Mutating a minibinder against Cmr5

The target was the CRISPR type III-B/RAMP module-associated protein Cmr5 from Paenibacillus.

Target sequence: MKSVAHTYAEKALHSIRQIESSSNDKEYGRLCQLFPSMLLVNGLRLTVAFFRSKAGSDPSSNHGRYLSDMEAALGISSWEKELSSPHMTEYRDLSQRTLKAAVWFKRYAEAILRVEASDSMDA

Starting minibinder: SKEAKKILGKVLQANPDKLDKAKKEAKKKGDPEALLVALHEVAADVVKKNKPVREVFVSLIESVLKEFS

The two are predicted to dock like this:
């Protein structure tokens, strides 16, 4: 049976390898760097809402892809369903799991997509 | 390539205590997290600079993930 960390590391690596060599891989990598810090500062709902706003109606945009890749890593069907729950314990658990997964995305973005920590300022 | 494996190997060998501690923790917990983190910390700079080394590093990470599957 896989641990949570094992699952998140595996899913993050898969997503990073899928984006690698695309013309937009650097932007995706900057989003990987931005998301965990934004989550810590603004909370999960606002962070997801910001990414959805930037994606607009284009799920293939890097913001849309990041949200979709994170859904896959967390094993959730949609952010809308999961974030509509009023129960604070479930929200806190999802936020903690999301942060753990996002840290793996950030690690692989920095190593594989060659993004610097300072490059996230404008994402 | 053989050159890329040699380069990565030298970097890992320069940090034997950190990697040994991480390997032991990963085996004790049955969880690769400590080992994956240590590998990333040790190799990040060389992986960023050298695409063939990056490819060997990804293969190493996949191998660790399989070992703990």
């Amino acid at each position: 049976m896989k641990s949570v960390a094992h699952t998140y590391a595996e899913k993050a690596l898969h997503s990073i390898r899928q984006i690698e060599s695309s013309s937009n891989d650097k932007e995706y990598g900057r989003l990987c760097q931005l998301f965990p810090s934004m989550l810590l500062v603004n909370g999960l709902r606002l962070t997801v809402a910001f990414f959805r706003s930037k994606a607009g109606s284009d799920p293939s945009s890097n913001h849309g892809r990041y949200l979709s890749d994170m859904e896959a890593a967390l094993g959730i069907s949609s952010w809308e369903k999961e974030l509509s729950s009023p129960h604070m314990t479930e929200y806190r658990d999802l936020s903690q799991r999301t942060l753990k997964a996002a840290v793996w995305f950030k690690r692989y973005a920095e190593a594989i997509l060659r993004v610097e920590a300072s490059d996230s300022m404008d994402a | 390539s053989k050159e890329a494996k040699k380069i990565l190997g030298k970097v890992l060998q320069a940090n034997p205590d950190k990697l040994d501690k991480a390997k032991k923790e990963a085996k004790k917990k049955g969880d690769p997290e400590a080992l994956l983190v240590a590998l990333h910390e040790v190799a990040a700079d060389v992986v960023k600079k050298n695409k063939p080394v990056r490819e060997v590093f990804v293969s190493l990470i996949e191998s660790v993930l399989k070992e703990f599957s």

All structures were computed rather than measured, as was each verdict on whether a mutation strengthened, weakened or maintained binding.

The first variant carried E33Q, in helix 3 of the binder, and ranked worse than the starting design. Glutamate and glutamine both lay against target A5 and W104, so the contacts did not explain the loss. As the two side chains are similar in shape, the negative charge may have mattered.

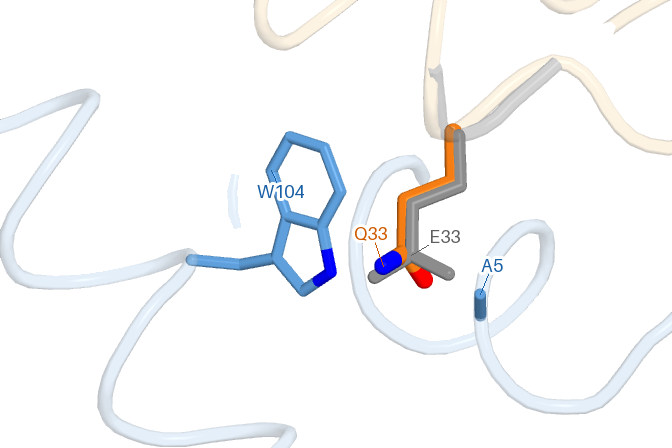
E33Q beside target A5 and W104, with the old side chain in gray, the new one in orange and target residues in blue. Only one of the repeated predictions is pictured each time, with dashes for its possible hydrogen bonds; a bond that most other predictions lack is treated as absent in the text.

D31V, in a binder loop, sharply decreased predicted affinity. D31 had formed a hydrogen bond with target S3, and the variant could not be placed on the target with confidence. A valine side chain cannot form that bond, which suggested that this polar contact helped anchor the loop.

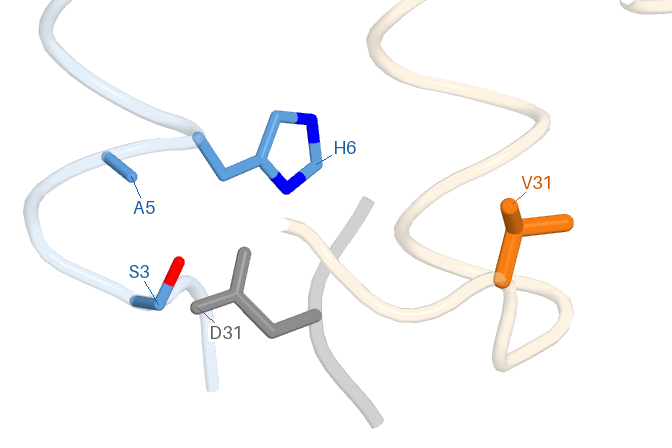
D31V laid onto the earlier design's pose, with target S3, A5 and H6.

With L65V, in helix 4, the design was far less likely to bind, by the model. L65 had rested against target H6 and E10 and made a backbone hydrogen bond to H6, whereas the variant had no reliable binding position. Valine is shorter and branches at the beta carbon, so it may have lacked the reach or suited the helix less well.

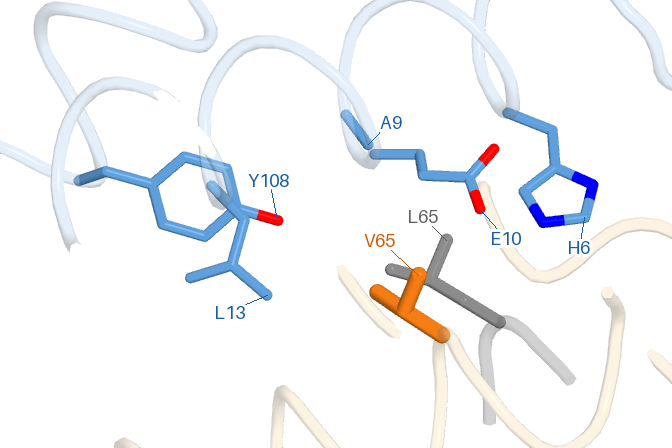
L65V with target H6, A9, E10, L13 and Y108.

V58W, also in helix 4, ranked far worse. V58 had fitted against target R17 and I112, but with tryptophan the model found no convincing complex. The large indole ring probably needed more room than this site offered.

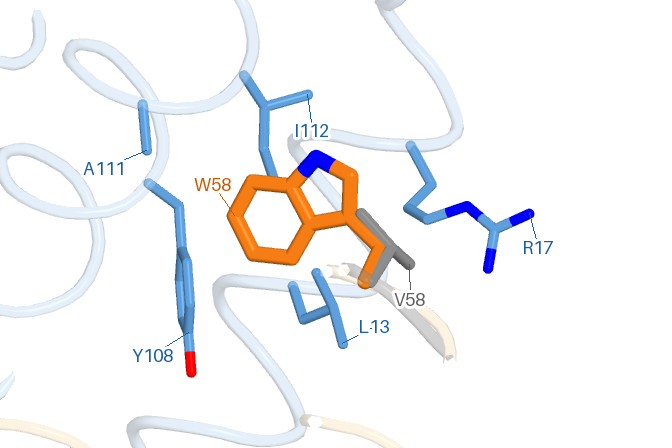
V58W superimposed on the earlier design's pose, with target L13, R17, Y108, A111 and I112.

Predicted affinity decreased with F68A, near the binder's C-terminus. Both side chains only grazed target H6, and binder I61 gained a contact with target L13, so the interface offered no clear reason for the decline.

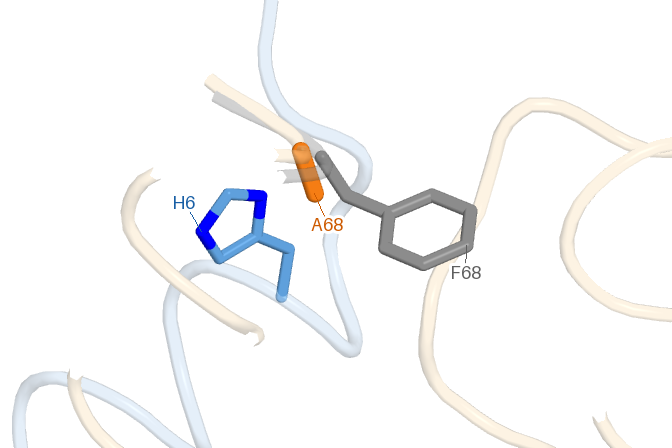
F68A next to target H6.

R54A, in helix 4, ranked worse. R54 had leaned on target I112 and R114, despite sharing a positive charge with the latter, while alanine only brushed target A111 and R114. Elsewhere, binder D31 gained packing against target S3, and binder V47 and K48 gained backbone hydrogen bonds to target R114. Losing the long side chain's packing apparently outweighed these gains and any relief from repulsion.

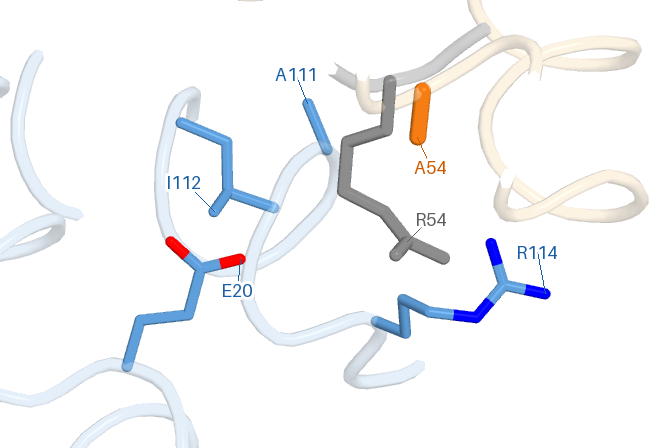
R54A with target E20, A111, I112 and R114.

The L65T variant showed a large decrease in predicted affinity. Leucine's contacts with target H6 and E10 gave way to an uncertain arrangement of the two proteins. Threonine is short and beta-branched like valine, but polar, so their similar outcomes pointed to size and shape more than polarity.

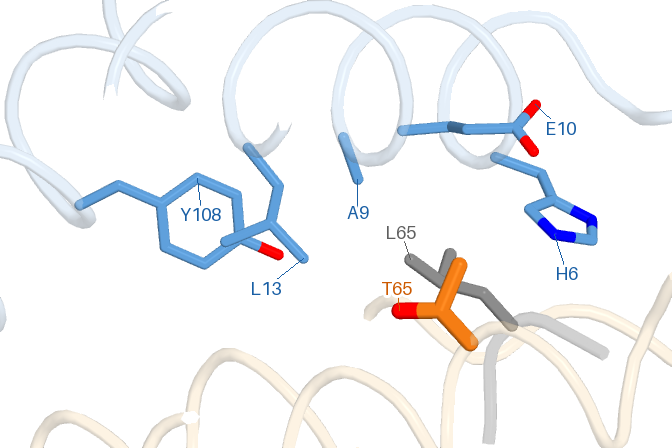
L65T with target H6, A9, E10, L13 and Y108.

R54F made binding far less likely, by the model. Arginine had lain along target I112 and R114, but no dependable complex emerged with phenylalanine. A rigid ring may have been unable to follow a surface that a flexible chain could.

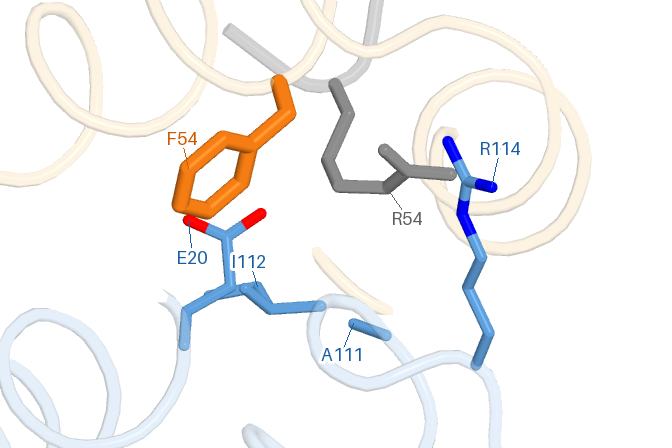
R54F with target E20, A111, I112 and R114.

V58I ranked far better than the starting design and became the current lead. Isoleucine kept valine's contacts with target R17 and I112, while binder K48 gained packing against target A111, and binder I61 against target L13. One extra carbon plausibly improved the fit in a space too small for tryptophan.

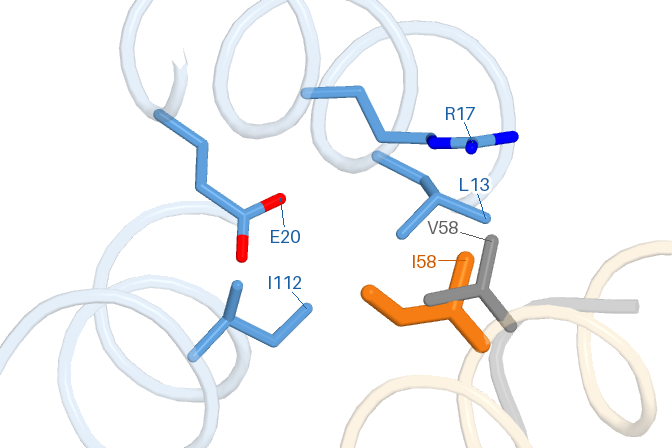
V58I with target L13, R17, E20 and I112.

R54F was then made on the lead carrying V58I, and ranked far worse than that lead. R54 had touched target I112 in this background, and the variant once more lacked a trustworthy placement. The change at binder position 58 had evidently not made the ring acceptable.

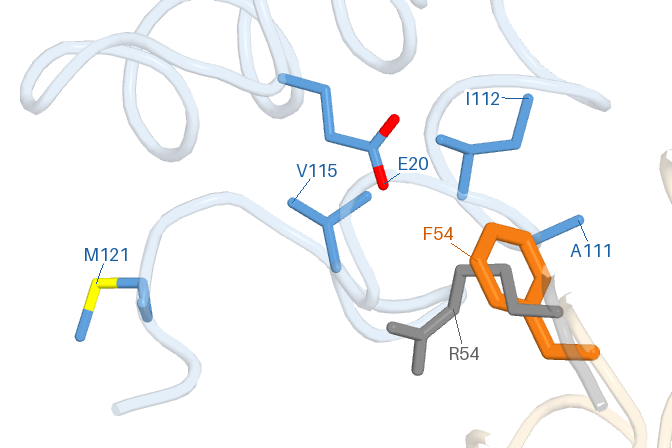
R54F with target E20, A111, I112, V115 and M121.

F57W, in helix 4, increased predicted affinity and joined V58I in the current lead. F57 had made no consistent contact with the target, whereas W57 reached target Y108, A111 and I112. Binder D31 also gained packing against target S3. The larger ring probably covered a hydrophobic patch that phenylalanine had missed. Tryptophan thus had opposite effects at neighbouring positions, which point in different directions around a helix.

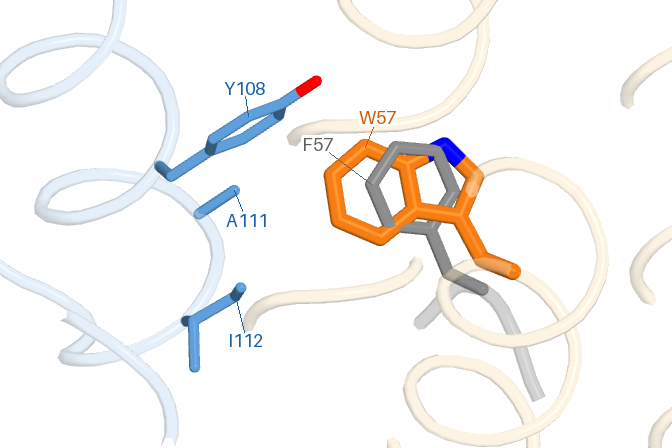
F57W with target Y108, A111 and I112.

P16K, in helix 2, ranked about the same as the current lead and was not kept. Neither proline nor lysine made a lasting contact with the target, consistent with a position outside the interface.

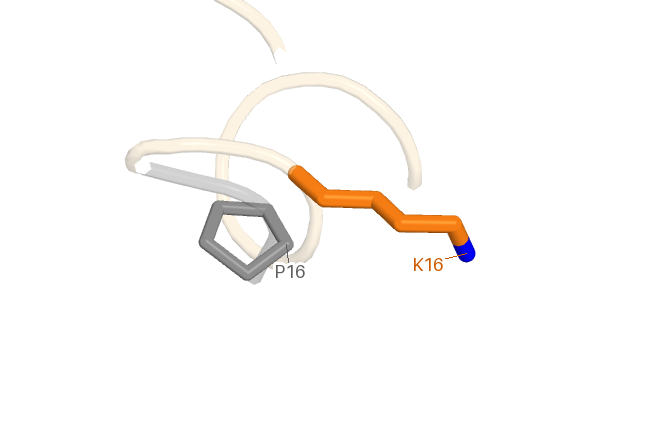
P16K, with no target residue near enough to be drawn.

With P32L, at the start of helix 3, predicted affinity fell steeply. Leucine touched target H6 as proline had, but binder I61 lost its contact with target Y108. Proline restricts the backbone and often suits the start of a helix, so replacing it may have altered how the binder sat.

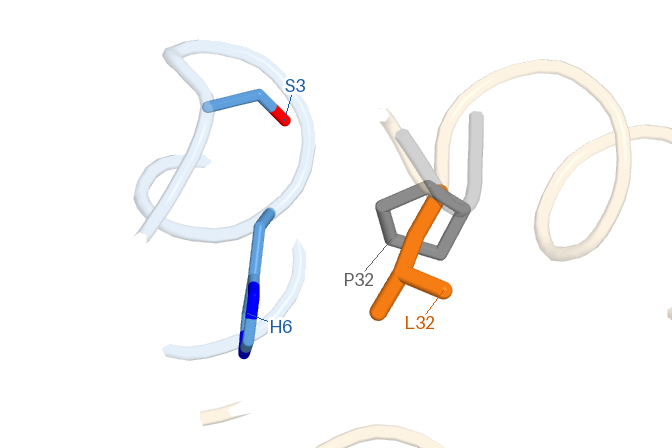
P32L with target S3 and H6.

R54L left predicted affinity essentially unchanged, and the current lead retained arginine. Leucine preserved the contact with target I112 without placing a positive charge near target R114. Together with the alanine and phenylalanine variants, made on earlier leads, this suggested that the position needed aliphatic packing of adequate length and did not depend on charge.

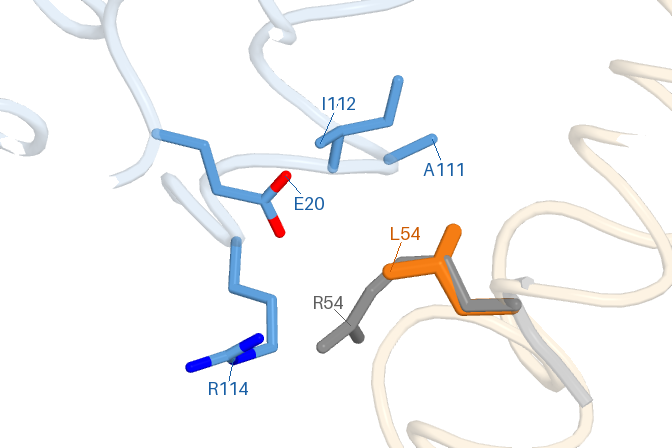
R54L with target E20, A111, I112 and R114.

The L65I variant was less likely to bind, by the model. Isoleucine kept the backbone hydrogen bond to target H6 and the contact with target E10, but no longer packed against H6, and binder I61 lost target Y108. Because isoleucine and leucine are isomers, shape was the likely cause. All three beta-branched replacements had now fallen short of leucine.

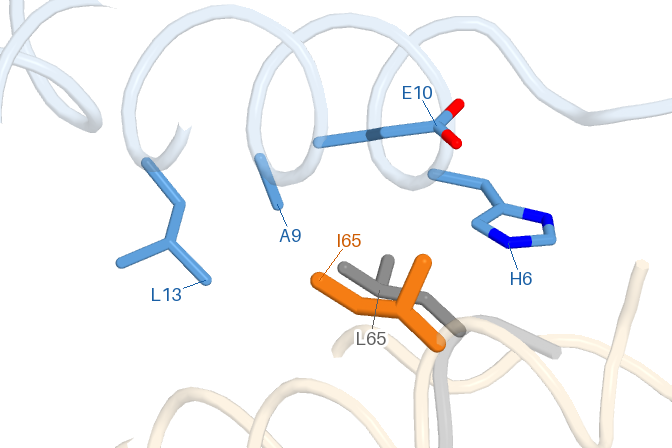
L65I with target H6, A9, E10 and L13.

L36F, in helix 3, ranked far worse. L36 had sat against target W104, and the model could not settle on a binding position for the variant. Although aromatic rings can pack well together, phenylalanine was perhaps too bulky for the space beside this tryptophan.

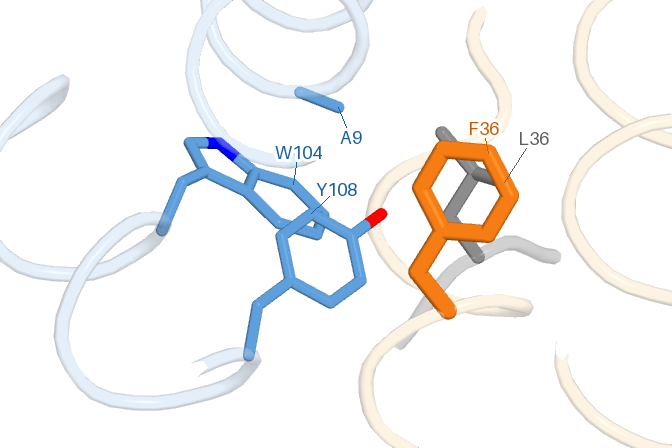
L36F with target A9, W104 and Y108.

E55V, in helix 4, was about as likely to bind as the current lead, by the model, and was not carried forward. E55 had formed a salt bridge with target R17 while lying near the like-charged target E20. Valine made no persistent target contact, and binder R54 gained packing against target R114. The lost attraction and lost repulsion may have roughly cancelled.

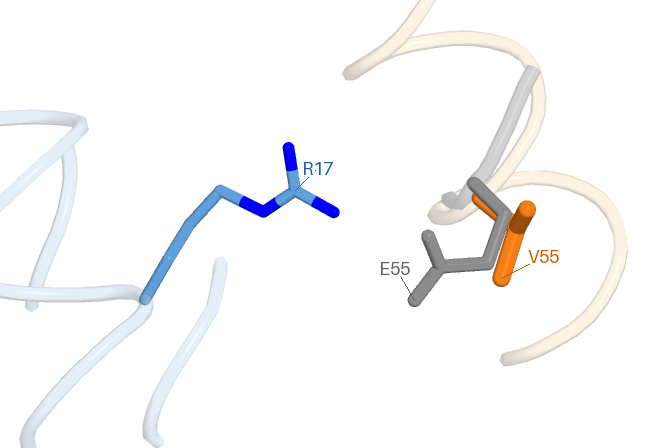
E55V with target R17.

E55Q ranked about level with the current lead, which stayed in place. Glutamine only skimmed target R17, giving up both the salt bridge and the repulsion from target E20. As with valine, the result implied that the charge at this position brought little net benefit.

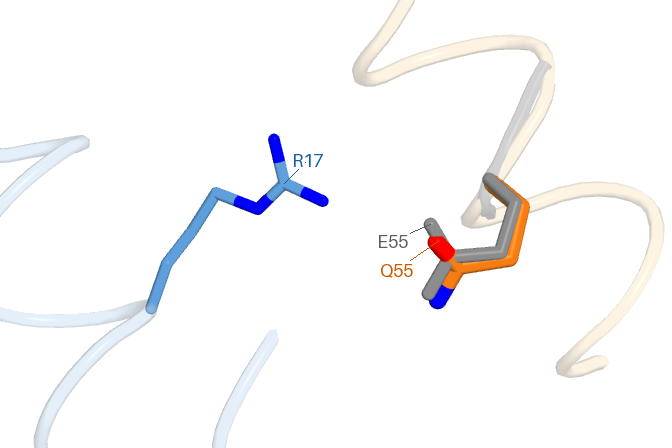
E55Q with target R17.

The best design overall combined V58I and F57W. It ranked far better than the starting design, and its interface was predicted with confidence.

Final minibinder: SKEAKKILGKVLQANPDKLDKAKKEAKKKGDPEALLVALHEVAADVVKKNKPVREVWISLIESVLKEFS

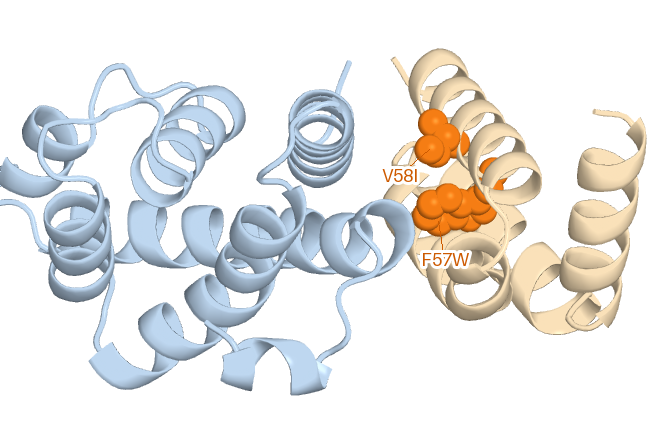
The whole final complex, with the target in pale blue, the binder in pale orange and the side chains changed by F57W and V58I as orange spheres.

Against this target, the predictions favored closely fitted hydrophobic side chains on binder helix 4. They preferred tryptophan at position 57 to cover target Y108, A111 and I112, isoleucine at 58 against target L13, R17 and I112, and leucine at 65 against target H6 and E10. Position 54 did best with a side chain that could reach target I112 without a ring, either arginine or leucine. In helix 3 and the loop before it, they favored keeping binder D31 for its hydrogen bond to target S3, P32 against target H6, E33 beside target A5, and L36 against target W104. Binder V37, H40, K48 and I61 also contacted the target, at W104, R107, A111 and Y108 respectively, but their preferences were not tested.

The predictions disfavored the aromatic rings tried at binder positions 36, 54 and 58, beta-branched residues at 65, valine at 31, leucine at 32, glutamine at 33, and trimming 54 or 68 to alanine. Positions 16 and 55 tolerated the mutations tried. Added bulk improved predicted binding only where the target appeared to have room for it: a larger ring at binder position 57 and a single carbon at 58.